The target is a putative restriction endonuclease domain-containing protein from bacteria.

Target sequence: MSASALPRMTADEFIAWALAQPEGERYELVNGQIVVMAPERLAHARAKLHIARRLQDAIAAASLPCEVVIDGVAVQVDDTTVYEPDVLVRCGPPLPGETLRITDPLIVVEVLSPSSRSRDAGLKLADYFRIASLRHYLIVATETRTVIHHARDEACAILTRIIRDGALRLDPPGLWLDGIFPGEPGP

Starting binder sequence: EEEEIIRKLIEELMKLIEELNEKYGLKIEIEDDDDDDDDDDYMEFLEFAIEQLRDYIEYFKNR

Folding the sequences together gives this model.
Amino acid sequence: MSASALPRMTADEFIAWALAQPEGERYELVNGQIVVMAPERLAHARAKLHIARRLQDAIAAASLPCEVVIDGVAVQVDDTTVYEPDVLVRCGPPLPGETLRITDPLIVVEVLSPSSRSRDAGLKLADYFRIASLRHYLIVATETRTVIHHARDEACAILTRIIRDGALRLDPPGLWLDGIFPGEPGP
Amino acid sequence: EEEEIIRKLIEELMKLIEELNEKYGLKIEIEDDDDDDDDDDYMEFLEFAIEQLRDYIEYFKNR
């Protein structure tokens, strides 16, 4: 690093800064640099809500001690990287409602949009799996009914399945996720 | 005609999977589909998968 390099913002500084911003704005921190998230389109909002409901139903069906958290809550990767995934599941001890960051996600889901396709997708993959608790990273493309499922195995290798219009087994925590691609939108 | 296009897309996808697995240590597999699928939908799936894997290659190549 040259002596003229700008200081990187820390996760603590970023979270304090984000709290001071207008409500409704979404930001991420990537290697110390703030990234402004594009406005959400209706199709994206619908997809993430639907996926969150399917996850919640699957958790209940399997009687798992887990919770689904939708976007707006930060996931901290390290001191200079903080993401806000569309959906996450955690199965750790209960957290206080004032919690501003999650450090123990088990499942992270990102629903693709035009702007997230222009992001460095490999960087996000590498970053998320630096979180020790993370077992599953799902990239969901509703237009093609595709899931890219990255899973950490028992040997800590990352297994990747590219799945068209199918159900997934997410183990751990032992849930069966189906119906994440609803039928064609009505009029 | 569409069978030929699909075959070329599968060949490209498998090449990308091989490169990622052999050069960059990933463990990627794709779910096999049967012949009853709508060709247009299957082509769109293959094109999306190819696009995503090319983005991964670009990331890992530059790291």
């Amino acid at each position: 690093m040259s002596a003229s390099a700008l200081p990187r913002m820390t996760a603590d500084e970023f979270i304090a800064w984000a709290l001071a911003q207008p409500e409704g704005e979404r930001y991420e921190l990537v290697n110390g640099q703030i990234v402004v998230m594009a406005p959400e389109r209706l199709a994206h909002a619908r997809a993430k809500l639907h996926i969150a409901r399917r996850l919640q139903d699957a958790i209940a069906a399997a009687s798992l001690p887990c919770e689904v958290v939708i976007d707006g809550v930060a996931v901290q990767v390290d001191d200079t990287t903080v993401y806000e995934p569309d959906v996450l599941v955690r199965c750790g001890p209960p957290l206080p409602g004032e919690t501003l960051r999650i450090t123990d996600p088990l499942i992270v889901v990102e629903v693709l949009s035009p702007s997230s396709r222009s992001r460095d997708a490999g960087l996000k993959l590498a970053d998320y799996f630096r979180i020790a608790s993370l077992r599953h990273y799902l990239i969901v493309a509703t237009e093609t009914r595709t899931v890219i499922h990255h899973a950490r195995d028992e040997a800590c290798a990352i297994l990747t399945r590219i799945i068209r219009d199918g159900a997934l087994r997410l183990d751990p925590p032992g849930l069966w996720l189906d119906g994440i691609f609803p039928g064609e939108p009505g009029p | 005609e569409e069978e030929e296009i699909i075959r070329k897309l599968i060949e490209e996808l498998m090449k990308l999977i091989e490169e990622l697995n052999e050069k960059y240590g990933l463990k990627i597999e794709i779910e096999d589909d049967d012949d009853d699928d709508d060709d247009d939908d299957y082509m769109e799936f293959l094109e999306f998968a190819i696009e995503q894997l090319r983005d991964y290659i670009e990331y890992f190549k530059n790291r």

All structures and binding effects described here are predicted by computation rather than measured in a laboratory.

Changing lysine 27 to arginine and aspartate 33 to arginine in the binder is predicted to strengthen binding. On the binder's strand, Arg27 keeps the lysine's backbone hydrogen bond to target Thr160 and adds a salt bridge to target Asp153. Arg33, in a loop, finds no lasting partner, so the bridge is the likelier explanation, although neither substitution is tested alone. This candidate becomes the current lead.

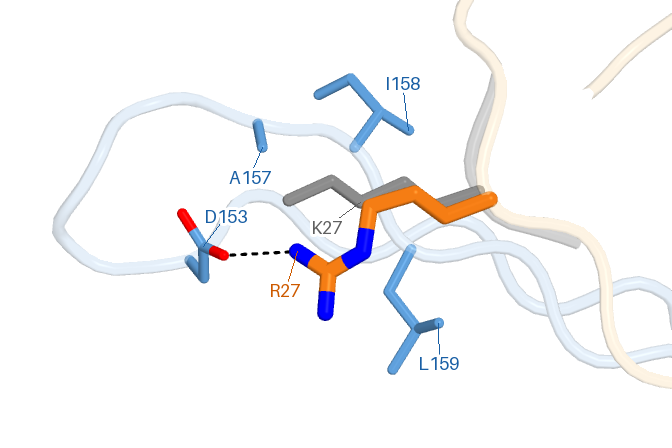
Binder lysine 27 (gray) to arginine (orange), with target Asp153, Ala157 and Leu159 in blue. Only one of the repeated predictions is pictured each time, with dashes for its possible hydrogen bonds; some don't hold up in repeat predictions, and the text doesn't count them.

After substitution of tyrosine 59 to arginine, predicted affinity is lower. The tyrosine, on the binder's second helix, rests against target Gly122, Leu123 and Ala126. Arginine loses the Ala126 contact, and the bridge from binder Arg27 also disappears, though new contacts form elsewhere. An aromatic ring probably covers this nonpolar patch better than a flexible, charged chain. Tyrosine stays.

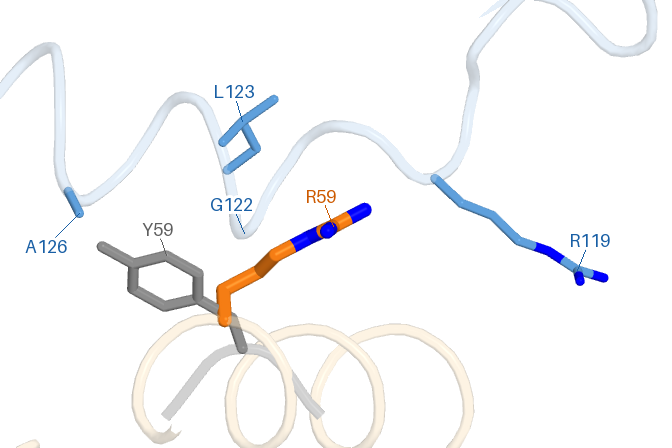
Binder tyrosine 59 to arginine, with target Gly122, Leu123 and Ala126.

With arginine 27 to glutamate, phenylalanine 45 to tyrosine, leucine 53 to methionine and tyrosine 59 to leucine, affinity is expected to fall sharply. Binder Glu27 brings a negative charge near target Asp153, while Leu59 reaches only target Leu123. Binder Tyr56 also loses target Ala121 and Leu125. Repulsion and thinner packing may both contribute, and the current lead stands.

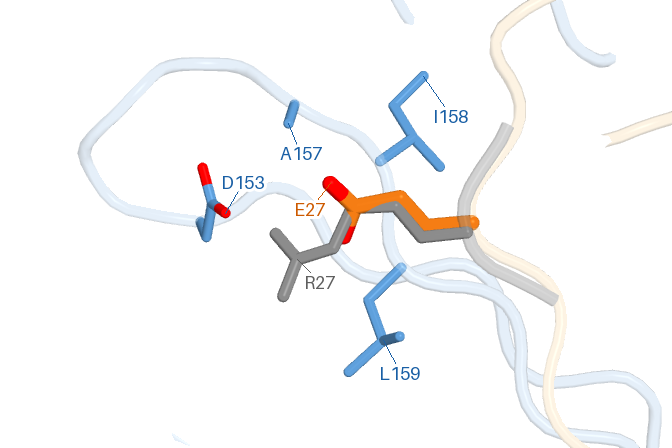
Binder arginine 27 to glutamate, with target Asp153, Ala157 and Leu159.

A single substitution in a binder loop, leucine 26 to phenylalanine, strengthens predicted binding. The leucine has no consistent contact with the target, whereas the larger ring reaches target Leu125, presumably burying more nonpolar surface. Phe26 joins the current lead.

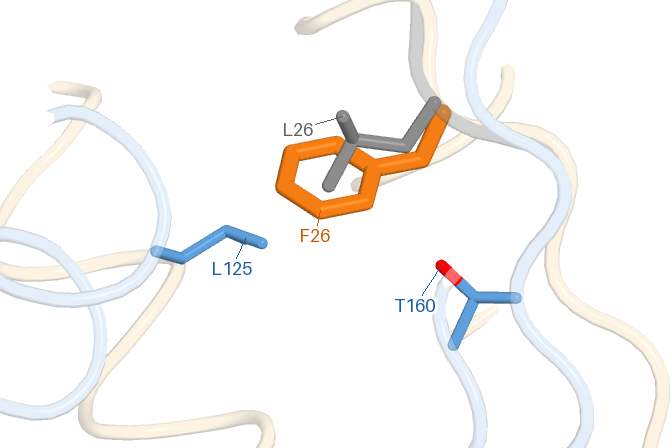
Binder leucine 26 to phenylalanine, with target Leu125 and Thr160.

After phenylalanine 45 to tyrosine, phenylalanine 48 to methionine, glutamine 52 to phenylalanine and phenylalanine 60 to histidine, computed affinity is much lower. Binder Phe48 lies against target Leu112, Ala141, Thr146 and Ile148; methionine keeps only Thr146 of these, shifting toward Thr144 and Ile162. The binder's strand also loses packing and a backbone hydrogen bond at target Ile162. The hydrophobic center of the interface seems disturbed, though no single substitution can be blamed. None is kept.

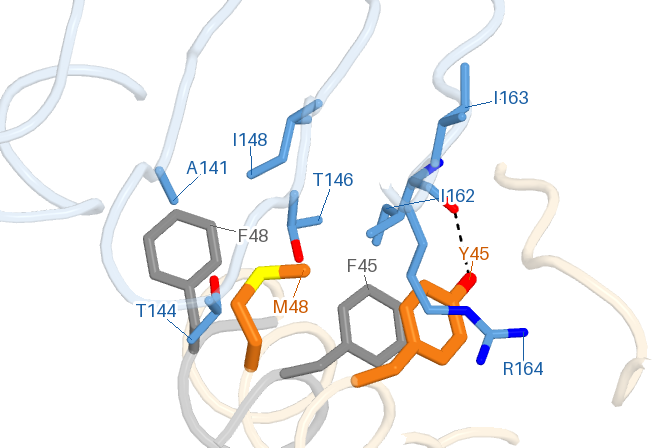
Binder phenylalanine 48 to methionine and phenylalanine 45 to tyrosine, with target Ala141, Thr146, Ile148 and Ile162.

In the event of phenylalanine 45 to leucine and phenylalanine 60 to methionine, affinity is predicted to drop steeply. In the current lead, Phe45 sits against target Thr146, Ile162 and Arg164, while Phe60 only grazes the target. The candidate cannot be placed reliably, so its contacts are unknown. Loss of the ring at position 45 is a plausible cause, and both phenylalanines stay.

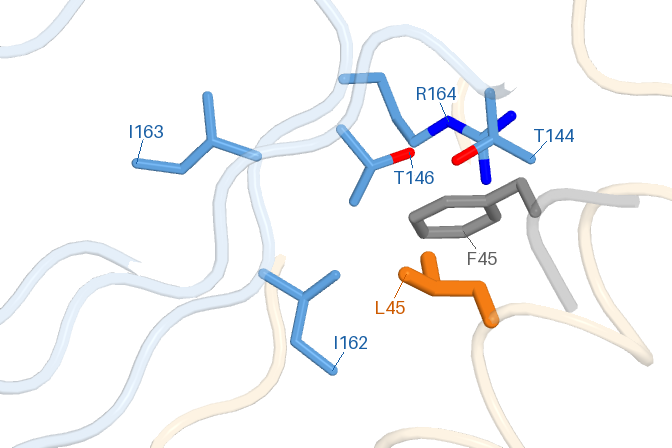
Binder phenylalanine 45 to leucine, with target Thr146, Ile162 and Arg164.

Combining arginine 27 to tyrosine, isoleucine 28 to histidine, glutamate 31 to isoleucine and aspartate 55 to histidine greatly weakens modelled binding. The replaced residues supply the bridge to target Asp153, packing against target Thr160 and Ile163, and hydrogen bonds to the target backbone at Ala121, Gly122 and Arg164. No dependable bound arrangement emerges to show which loss matters, and the candidate is set aside.

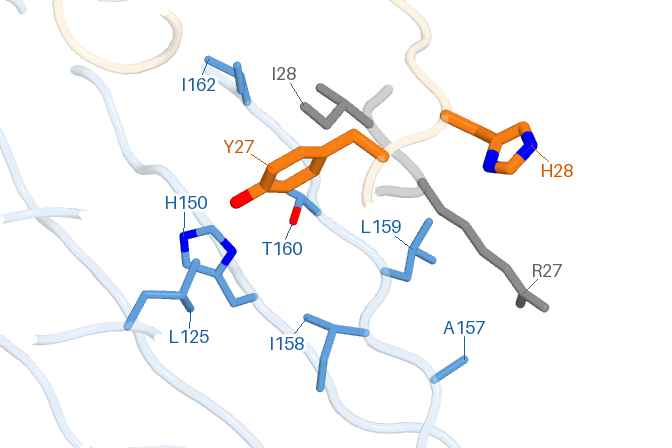
Binder arginine 27 to tyrosine and isoleucine 28 to histidine, laid onto the earlier design's pose, with target Leu159, Thr160 and Ile162.

After isoleucine 28 to glycine alone, predicted affinity is far lower. Packing against target Thr160 all but vanishes, and binder Ile30 loses its contact with target Ile162. New contacts with target Ile158 evidently do not compensate. Branched side chains favor an extended strand, so glycine probably costs both rigidity and buried surface. The current lead keeps Ile28.

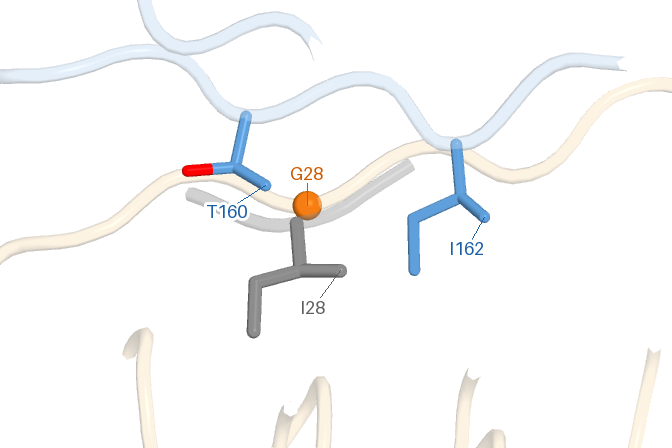
Binder isoleucine 28 to glycine, with target Thr160 and Ile162.

Given glutamate 29 to lysine, alanine 49 to lysine, glutamate 51 to serine and tyrosine 59 to glutamate, affinity is expected to decrease greatly. In the current lead, Glu29 and Glu51 form salt bridges with target Arg161 and Arg117, while Ala49 and Tyr59 meet nonpolar surfaces. The candidate removes both acids and puts charges at both packing sites. Any of these could be harmful, but its position on the target is too uncertain to tell. It is dropped.

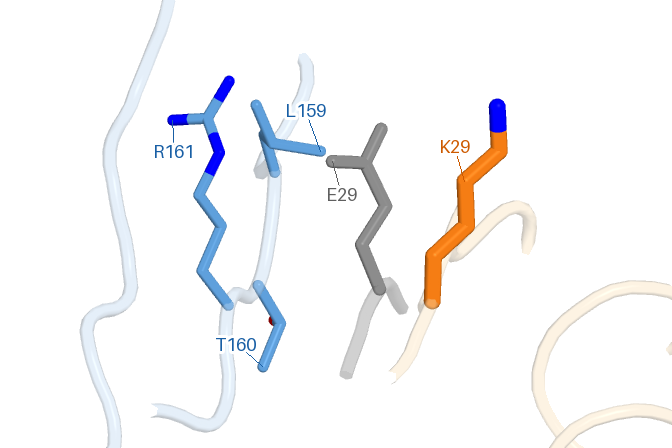
Binder glutamate 29 to lysine, laid onto the earlier design's pose, with target Leu159, Thr160 and Arg161.

Together, lysine 15 to arginine, isoleucine 30 to valine, aspartate 34 to alanine and tyrosine 59 to phenylalanine strengthen predicted binding. Binder Val30 still meets target Ile162, and Phe59 covers the same patch as the tyrosine. Ala34 merely brushes target Arg164, and position 15, on the first helix, does not engage the target. These contacts do not explain the gain. All four substitutions pass into the current lead.

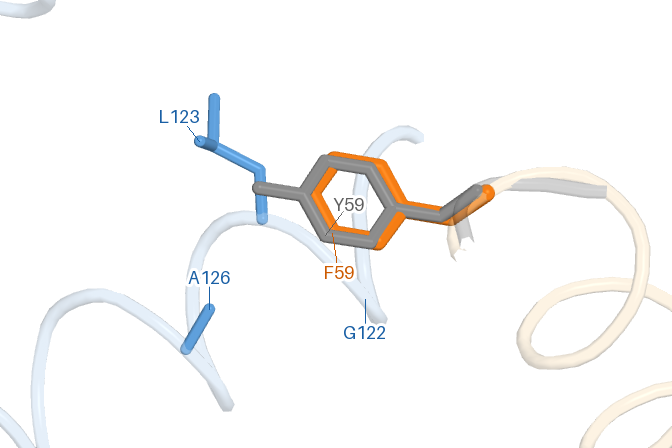
Binder tyrosine 59 to phenylalanine, with target Gly122, Leu123 and Ala126.

After methionine 14 to glutamate, isoleucine 28 to valine, glutamate 31 to isoleucine and aspartate 41 to alanine, computed affinity is higher. Binder Ile31 gives up the glutamate's salt bridge to target Arg164, but lies against target Arg161 and Ile163 and pairs its backbone with both Ile162 and Arg164. Binder Asp32 now bridges to that arginine as Asp37 lets go, and Val28 touches target Ile162 as well as Thr160. Positions 14 and 41 make little or no contact. Better strand pairing may explain the gain, though the credit belongs to the group, which is carried forward whole.

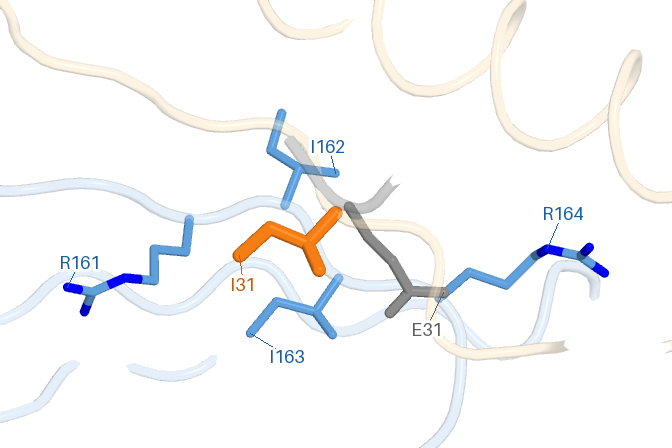
Binder glutamate 31 to isoleucine, with target Arg161, Ile162, Ile163 and Arg164.

With valine 30 to methionine, arginine 33 to isoleucine, phenylalanine 45 to aspartate and phenylalanine 59 to tyrosine, affinity is predicted to fall a long way. Binder Asp45 gains hydrogen bonds and a salt bridge to target Arg164, but abandons target Ile162 and Ile163. Met30 scarcely reaches Ile162, and Ile33 loses the hydrogen bonds that Arg33 by now makes to target Arg164 and Ala167. The new polar contacts apparently cannot repay these losses, and the current lead is retained.

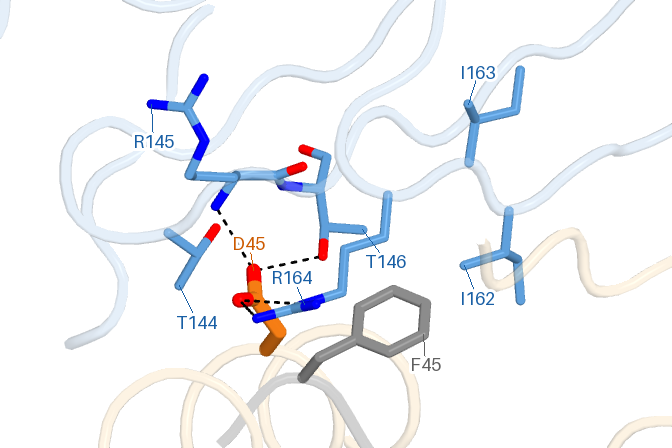
Binder phenylalanine 45 to aspartate, with target Thr146, Ile162, Ile163 and Arg164.

Introducing arginine 27 to tyrosine, glutamate 29 to lysine, phenylalanine 48 to tyrosine and glutamate 51 to aspartate severely weakens predicted binding. Binder Lys29 loses the bridge to target Arg161 and a backbone hydrogen bond to Ile162, while the shorter Asp51 no longer holds target Arg117. Tyr27 and Tyr48 keep their predecessors' partners, so suspicion falls on the lost charge pairs and looser strand pairing. The candidate is not adopted.

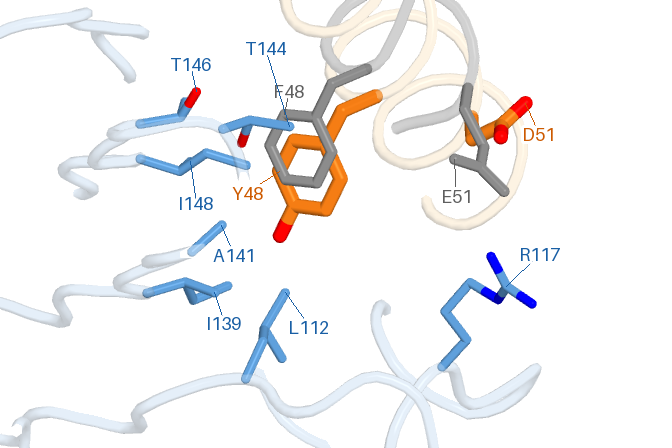
Binder phenylalanine 48 to tyrosine and glutamate 51 to aspartate, with target Leu112, Arg117, Ala141 and Ile148.

After glutamate 1 to serine, modelled affinity is about the same. Neither residue engages the target from the binder's amino terminus, and the current lead is unchanged.

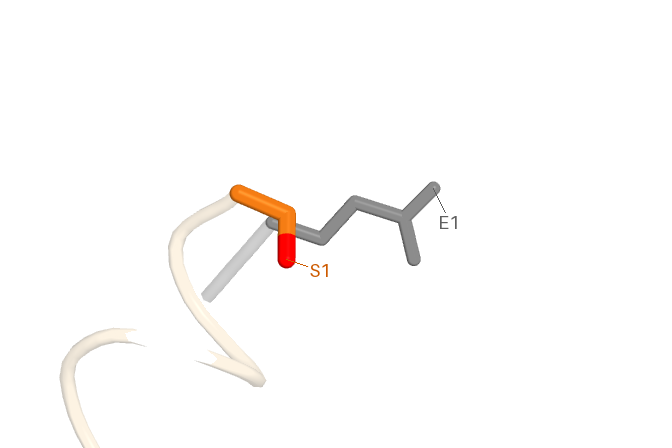
Binder glutamate 1 to serine, with no target residue near enough to draw.

In the event of glutamate 1 to serine, aspartate 39 to leucine, aspartate 40 to glutamate and aspartate 55 to glutamate, affinity is expected to stay roughly level. The first three positions have no stable target contact before or after, and position 55 trades a glancing touch on target Ser118 for one on Ala121. These substitutions are not kept.

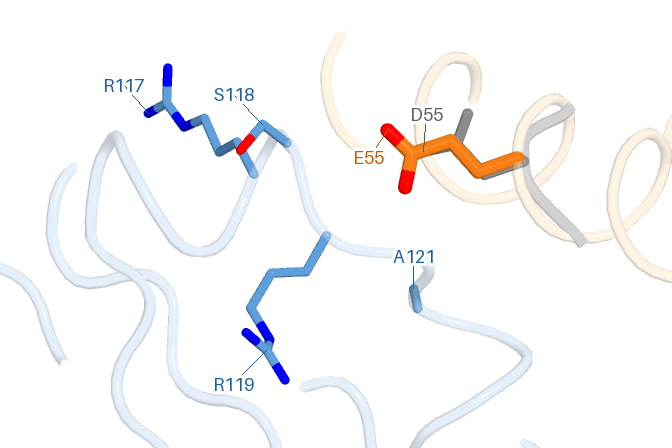
Binder aspartate 55 to glutamate, with target Ser118 and Ala121.

The best design overall is the candidate that introduces Glu14, Val28, Ile31 and Ala41, inheriting Arg15, Phe26, Arg27, Val30, Arg33, Ala34 and Phe59. Its interface is modelled with confidence, and its predicted binding is far better than that of the starting binder.

Final binder sequence: EEEEIIRKLIEELERLIEELNEKYGFRVEVIDRADDDDDDAYMEFLEFAIEQLRDYIEFFKNR

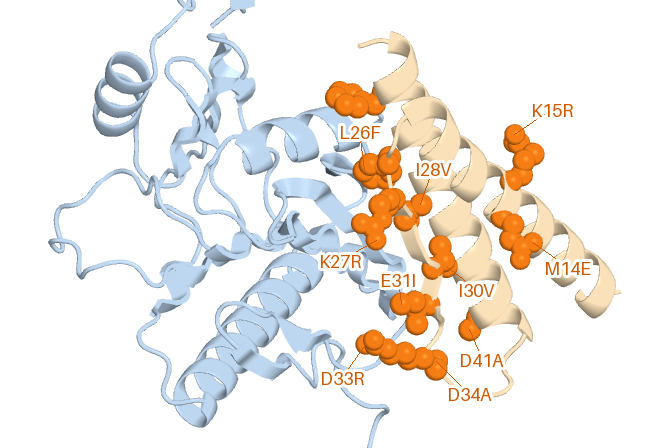
The final complex, with the target pale blue, the binder pale orange and side chains that differ from the start as orange spheres.

The predictions favor a binder whose strand and adjoining loop, positions 27 to 34, pair backbone to backbone with target Thr160 through Arg164. Branched nonpolar side chains suit binder positions 28, 30 and 31, and phenylalanine at 26 extends the packing to target Leu125.

On the binder's second helix, they favor aromatic rings: Phe45 against target Thr146 and Ile162, Phe48 against Leu112, Ala141 and Ile148, Tyr56 beside His150, and phenylalanine or tyrosine at 59 over Gly122 and Leu123. Binder Ala49 and Leu53 complete the nonpolar cover of target Ile162. Around this center, acids at binder positions 29 and 51 meet target Arg161 and Arg117, and those at 32 and 36 meet Arg164. Arginine suits position 27, although its bridge to target Asp153 does not persist in the final design.

The clearest things to avoid are glycine at 28 and arginine at 59, each unfavorable alone. Grouped substitutions also argue, less directly, against losing the rings at 45 and 48, placing charges on the nonpolar patches, and reversing the charges at 27 and 29.